Researcher: Which surface does this minibinder cover on its target, the molybdopterin synthase sulfur carrier subunit from Gammaproteobacteria?

Target: MIQVNYFARYRELLGSEQETLQWEPALASLRDLRERLVSRGELWAQTLGQANLMCARNQALCTLDEPLCDGDDIAFFPPVTGG

Starting binder: SEEARKRAVKEAVDLFLTLLENPNAPAGEVQRKIRRLNELLRQLGGRSRFVRRIFELAFPELVAKYAGNYQ

Modelled complex:
Amino acid sequence: MIQVNYFARYRELLGSEQETLQWEPALASLRDLRERLVSRGELWAQTLGQANLMCARNQALCTLDEPLCDGDDIAFFPPVTGG
Amino acid sequence: SEEARKRAVKEAVDLFLTLLENPNAPAGEVQRKIRRLNELLRQLGGRSRFVRRIFELAFPELVAKYAGNYQ
């Protein structure tokens, strides 16, 4: 299982602060995870589809190229700069 | 406990990012959130690298935003 956390504006827009997903081989990177979430519908695509989205894996800031492993704790949050 | 620490980290990051996004929020709301954030930071005792790293990323933007004002 992997845990995904949403902060600030993402939490407010999505109506959720966290969720648990089953890890599978198709979810090999944070990019794959984001694409899975974006594919859920328009709200998810508009919220998490921004190019400057920030992410962390196991409380370490990273890029979307970071490998995703079973048991990981993932965070997505808006950029710290004003939009 | 470990679970309580994880919740405190997540709440602190959420409060910090929410404060950064809403500079024009009512002063009372800002004051309550800052007070809660300070309580969480005290509970964590500076022992969260994630919280520290988030603050470090925001610091240049805070300095740039307030460059015309002094502390």

Modeller: It covers a hydrophobic patch around the target's strand residues F7, A56 and F77, bordered by loop residues Q59, L61 and V80 and by helical R9 and R11. All structures here are computer models, and every effect on binding is predicted from them rather than measured. Each mutant is compared with the incumbent, the best design so far.

Researcher: What does D to I at position 14 do?

Modeller: The binder's D14, in helix 1, lies against target F7, hydrogen-bonds to the A8 backbone and forms a salt bridge with R11. Predicted affinity falls sharply. No reliable binding arrangement emerges, probably because isoleucine can make neither polar interaction.

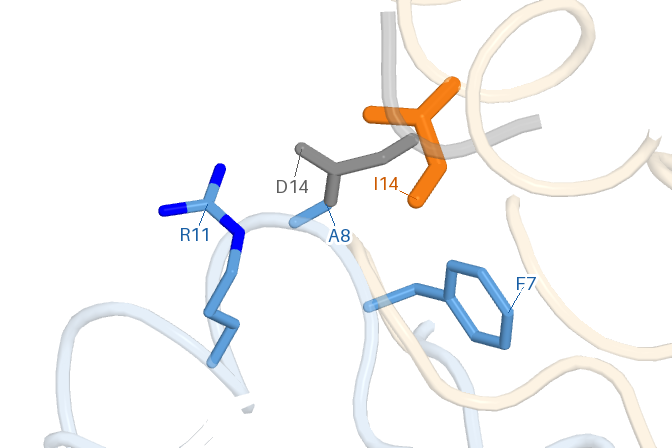
D to I at position 14, overlaid on the incumbent's pose, with the old side chain gray, the new one orange and target F7, A8 and R11 blue. Here and below, any dashes link polar atoms that lie close in one sampled model; the text follows the consensus of the predictions, so the two can differ.

Researcher: And E to L at position 61?

Modeller: The binder's E61, in helix 4, only grazes target T81. Predicted affinity is essentially unchanged, so the incumbent stays. Leucine rests against target V80 and T81, but this extra contact apparently adds little.

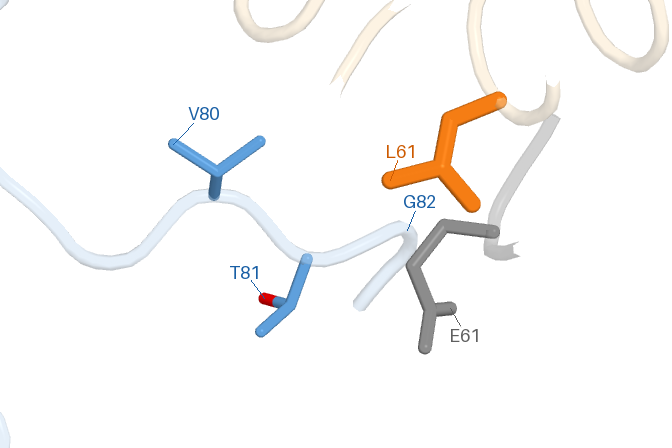
E to L at position 61, with the old binder overlaid on the new pose beside target V80, T81 and G82.

Researcher: What about V to A at position 9?

Modeller: The binder's V9, in helix 1, sits against target Q59. Predicted affinity rises greatly, and this mutant becomes the incumbent. Alanine hardly reaches Q59, but binder K6 now contacts that residue and makes a backbone hydrogen bond with it, while binder F50 gains target F7. A smaller side chain may let its neighbours settle closer.

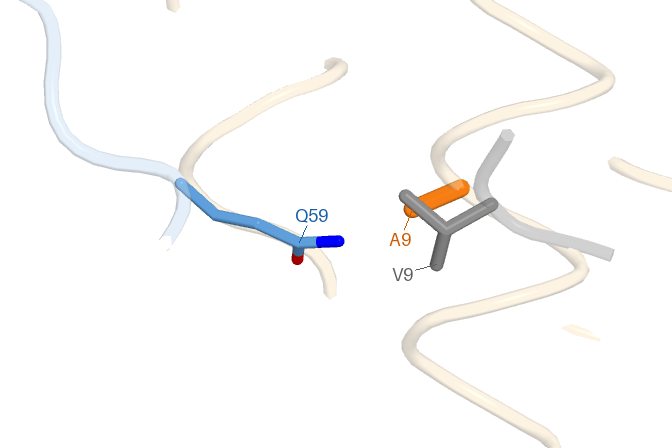
V to A at position 9, beside target Q59.

Researcher: With A9 carried forward, how does A to S at position 58 fare?

Modeller: The binder's A58, in helix 3, just brushes target V80. There is a large fall in predicted affinity. Serine touches V80 just as lightly, but the binder shifts and its F50 loses target F77. The hydroxyl may disturb how this helix sits.

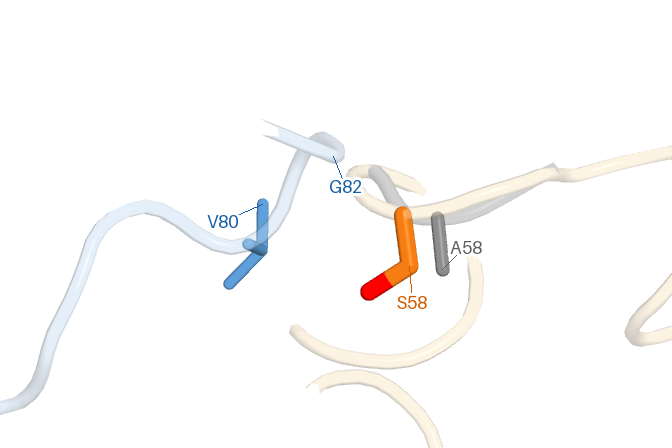
A to S at position 58, near target V80 and G82.

Researcher: What if A to N at position 9, V to F at position 13 and L to W at position 57 come together?

Modeller: In the binder, A9 skims target Q59, V13 in helix 1 meets target F7, and L57 in helix 3 meets target L61 and V80. Predicted affinity falls steeply, and the binder has no convincing placement. All three side chains grow, so crowding is plausible, though no single swap can be blamed.

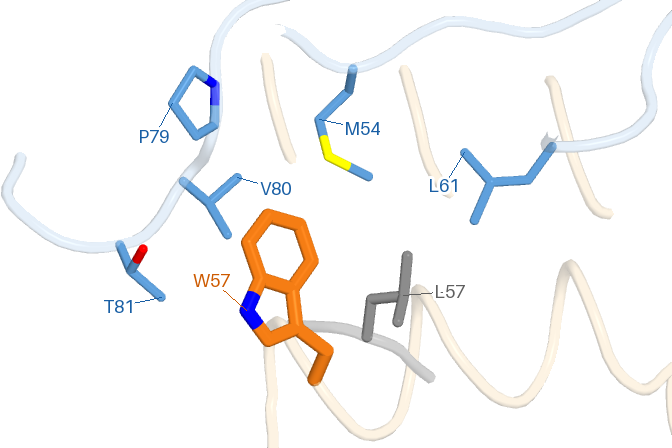
L to W at position 57, with target M54, L61, P79, V80 and T81.

Researcher: How about R to P at position 53?

Modeller: The binder's R53, in helix 3, leans on target L61. The swap brings a large fall in predicted affinity. Proline keeps that contact, but binder I54 loses target V80. Proline's ring restricts the backbone and removes its amide hydrogen, which may distort the helix.

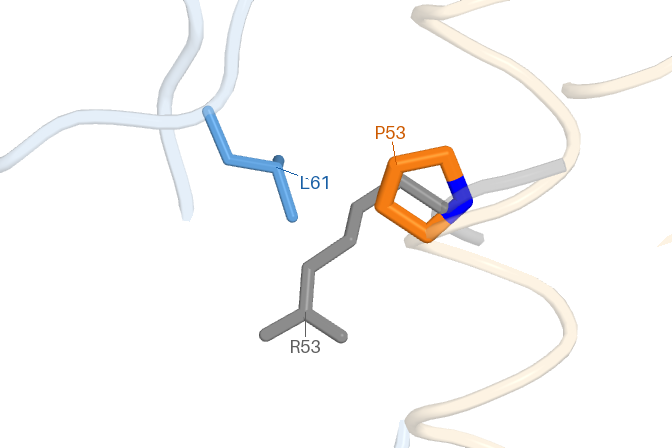
R to P at position 53, beside target L61.

Researcher: And R to G at position 53?

Modeller: Starting from the same arginine against target L61, predicted affinity holds about level, and R53 stays. Glycine nearly loses L61, while binder F50 gains a hydrogen bond between its backbone and that of target Q59. This may offset the lost packing.

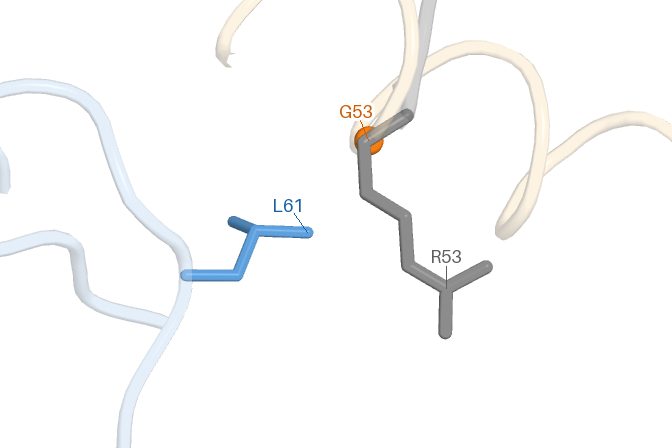
R to G at position 53, beside target L61.

Researcher: What happens with D to E at position 14?

Modeller: The aspartate engages target F7, R11 and the A8 backbone. Predicted affinity falls heavily, with no dependable pose for the mutant. Glutamate keeps the charge but is one carbon longer, which suggests that this site needs a precise reach.

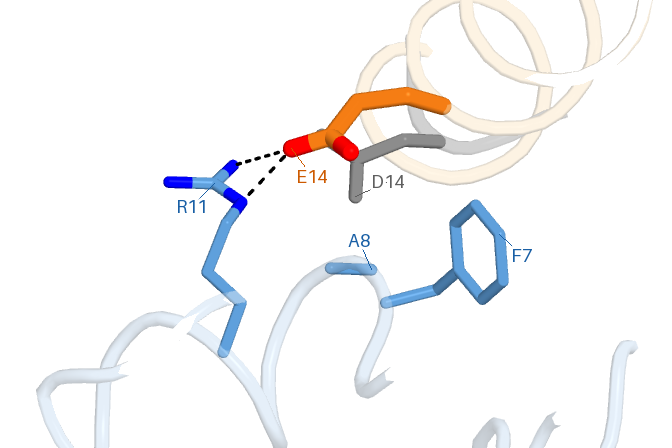
D to E at position 14, with target F7, A8 and R11.

Researcher: What does E to L at position 61 do in the binder that carries A9?

Modeller: Here the glutamate has no lasting contact with the target. Predicted affinity falls. Leucine only grazes target V80, and binder I54 loses its contact with that residue, perhaps a poor trade. A swap's effect can depend on the rest of the sequence.

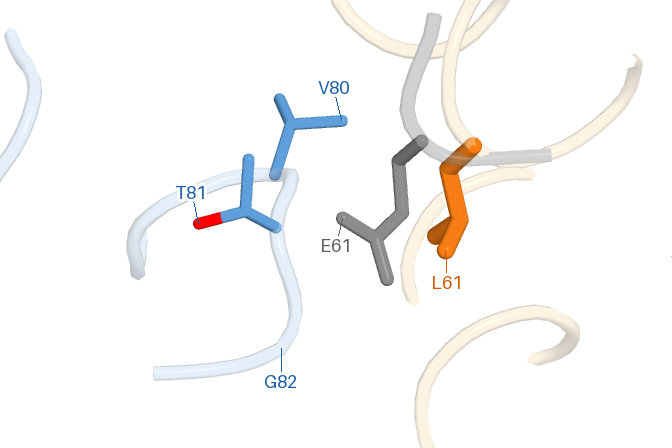
E to L at position 61, near target V80, T81 and G82.

Researcher: Take K to T at position 6, V to W at position 13 and I to D at position 54. What follows?

Modeller: Binder K6 contacts and hydrogen-bonds with target Q59, V13 meets target F7, and I54 in helix 3 covers target F77 and V80. Predicted affinity falls a long way. The binder adopts another pose: threonine loses steady contact, tryptophan lies across target A56, Q59, A60, L61 and F77, and aspartate meets target V80 and T81, bonding to the latter's backbone. Added bulk or charge on a hydrophobic patch could be responsible, but their effects cannot be separated.

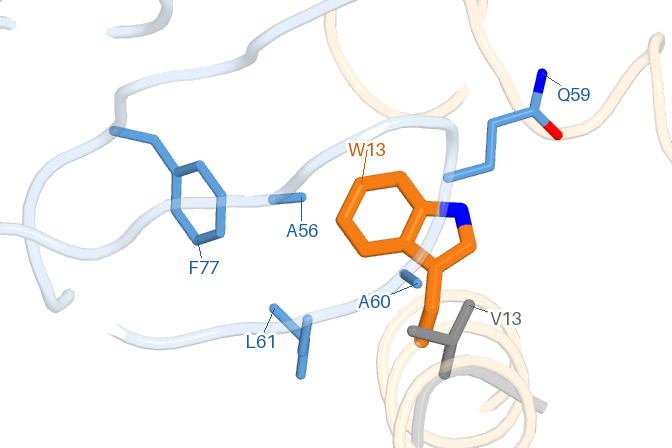
V to W at position 13, with the old binder overlaid on the new pose beside target A56, Q59, A60, L61 and F77.

Researcher: And D to Q at position 14, E to V at position 21 and E to Y at position 61?

Modeller: Binder D14 engages target F7, A8 and R11. Binder E21, in helix 1, lies along target R9, pairing with its charge and bonding to its backbone, while E61 makes no regular contact. Predicted affinity falls sharply, and no trustworthy pose remains. Losing both salt bridges is a likely cause, although the swaps are not isolated.

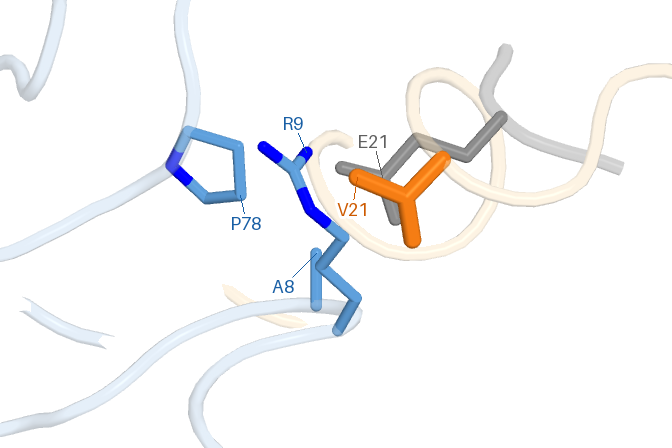
E to V at position 21, overlaid on the incumbent's pose near target A8, R9 and P78.

Researcher: What about R to V at position 53?

Modeller: Replacing the arginine that rests on target L61 makes predicted affinity fall steeply. Valine still meets L61, so the contacts do not explain it. Since glycine is tolerated, valine and proline may both constrain the backbone in ways that do not suit this spot.

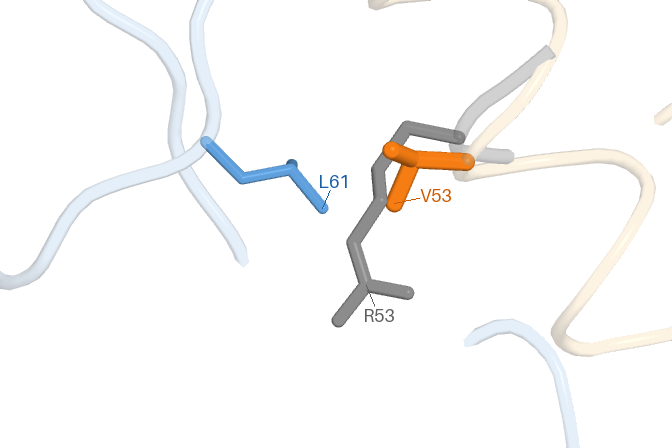
R to V at position 53, beside target L61.

Researcher: How does F to L at position 50 fare?

Modeller: The binder's F50, in helix 3, nestles among target F7, A56, Q59 and F77. The fall in predicted affinity is large. Leucine touches target A56, Q59 and L61 and bonds backbone to backbone with Q59, but misses both phenylalanines. Binder K6 also loses its hydrogen bond to Q59. An aromatic ring probably spans this patch better.

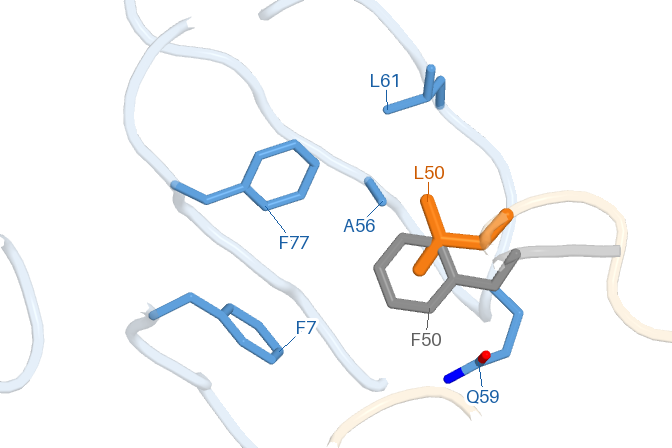
F to L at position 50, among target F7, A56, Q59, L61 and F77.

Researcher: And N to H at position 22?

Modeller: The binder's N22 sits in a loop, without persistent target contact. Predicted affinity rises, and H22 joins A9 in the incumbent. Histidine hydrogen-bonds to target E12. That bond seems to outweigh any repulsion from binder E21, which now lies near the same negative residue.

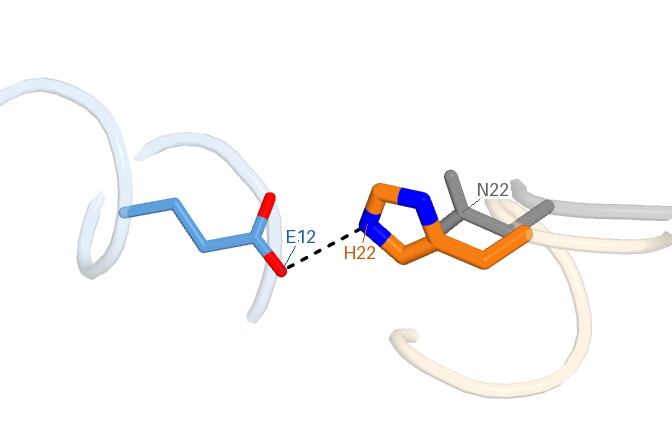
N to H at position 22, beside target E12.

Researcher: What comes of E to V at position 21, F to I at position 50 and L to S at position 57?

Modeller: Binder E21 pairs with target R9 near E12, F50 contacts target F7, A56, Q59 and F77, and L57 meets target V80. Predicted affinity falls greatly, and the binder cannot be placed with confidence. Removing a salt bridge and hydrophobic packing together probably costs too much, though each swap's share is unknown.

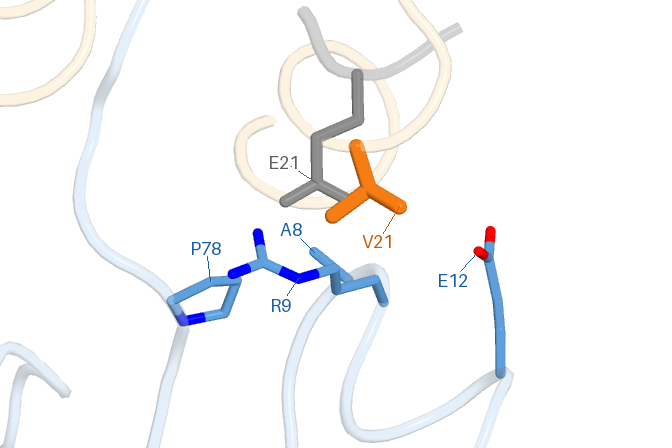
E to V at position 21, overlaid on the incumbent's pose near target A8, R9, E12 and P78.

Researcher: What about K to Q at position 6, Q to L at position 31 and F to G at position 59?

Modeller: Binder K6, in helix 1, touches target Q59 and makes a backbone hydrogen bond with it. The binder's Q31, in helix 2, and F59, in a loop, have no stable target contacts. Predicted affinity rises, and all three swaps are kept. Q6 preserves the lysine's interactions, while L31 and G59 stay off the interface. Binder F50 gains target L61, and binder E61 loses target T81. A subtle repositioning is possible, but the contacts single out no swap.

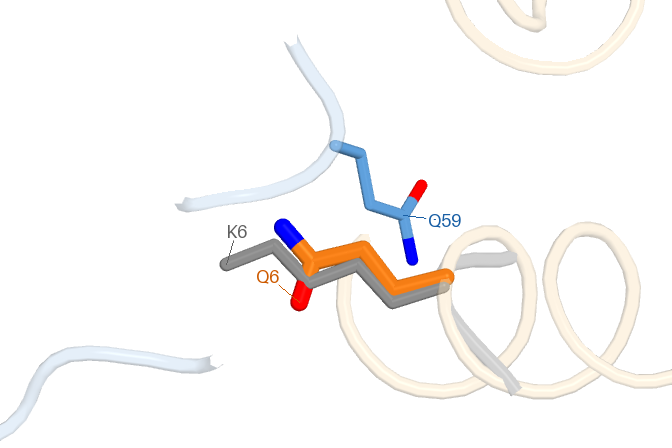
K to Q at position 6, beside target Q59.

Researcher: And L to V at position 20?

Modeller: The binder's L20, in helix 1, lightly brushes target V80 and T81. Predicted affinity hardly moves, so leucine stays. Valine grazes only T81, suggesting that these marginal contacts matter little.

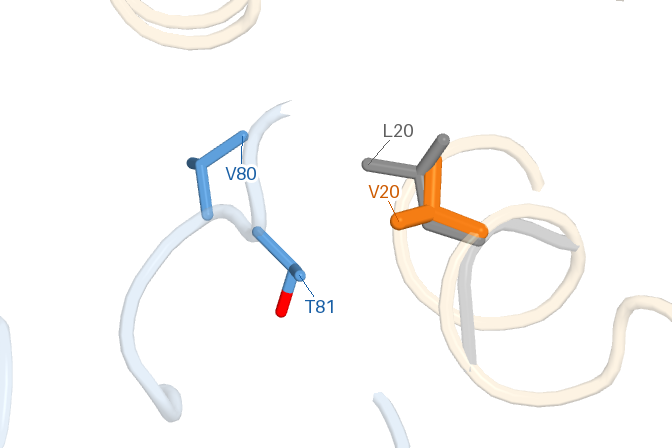
L to V at position 20, near target V80 and T81.

Researcher: Which design is best overall?

Modeller: It is the incumbent carrying Q6, A9, H22, L31 and G59. Its predicted affinity is far above that of the start, and its interface is modelled with confidence.

Final binder: SEEARQRAAKEAVDLFLTLLEHPNAPAGEVLRKIRRLNELLRQLGGRSRFVRRIFELAGPELVAKYAGNYQ

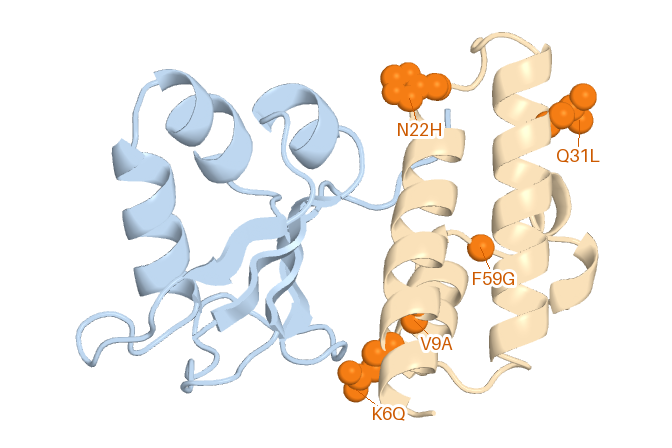
The whole final complex, with the target pale blue, the binder pale orange and side chains that differ from the start as orange spheres.

Researcher: What does this target want from a binder?

Modeller: The predictions favor a hydrophobic centre, with an aromatic F50 spanning target F7, A56, Q59, L61 and F77. Around it, the binder's aliphatic V13, L17, I54 and L57 cover target F7, F77 and V80, although none is swapped alone.

At the rim they favor well-placed polar groups: aspartate at 14 for target R11 and the A8 backbone, glutamate at 21 for target R9, and histidine at 22 for target E12. In the final model, binder K10 also pairs with target D73, T18 bonds to target R11, and Q6 makes a backbone hydrogen bond with target Q59.

They also favor small alanines at binder positions 9 and 58. The swaps they warn against are those that lengthen or neutralize D14, trade the ring of F50 for leucine, or put proline or valine at 53. Extra contact alone, as with leucine at binder position 61, does not ensure a rise in predicted affinity.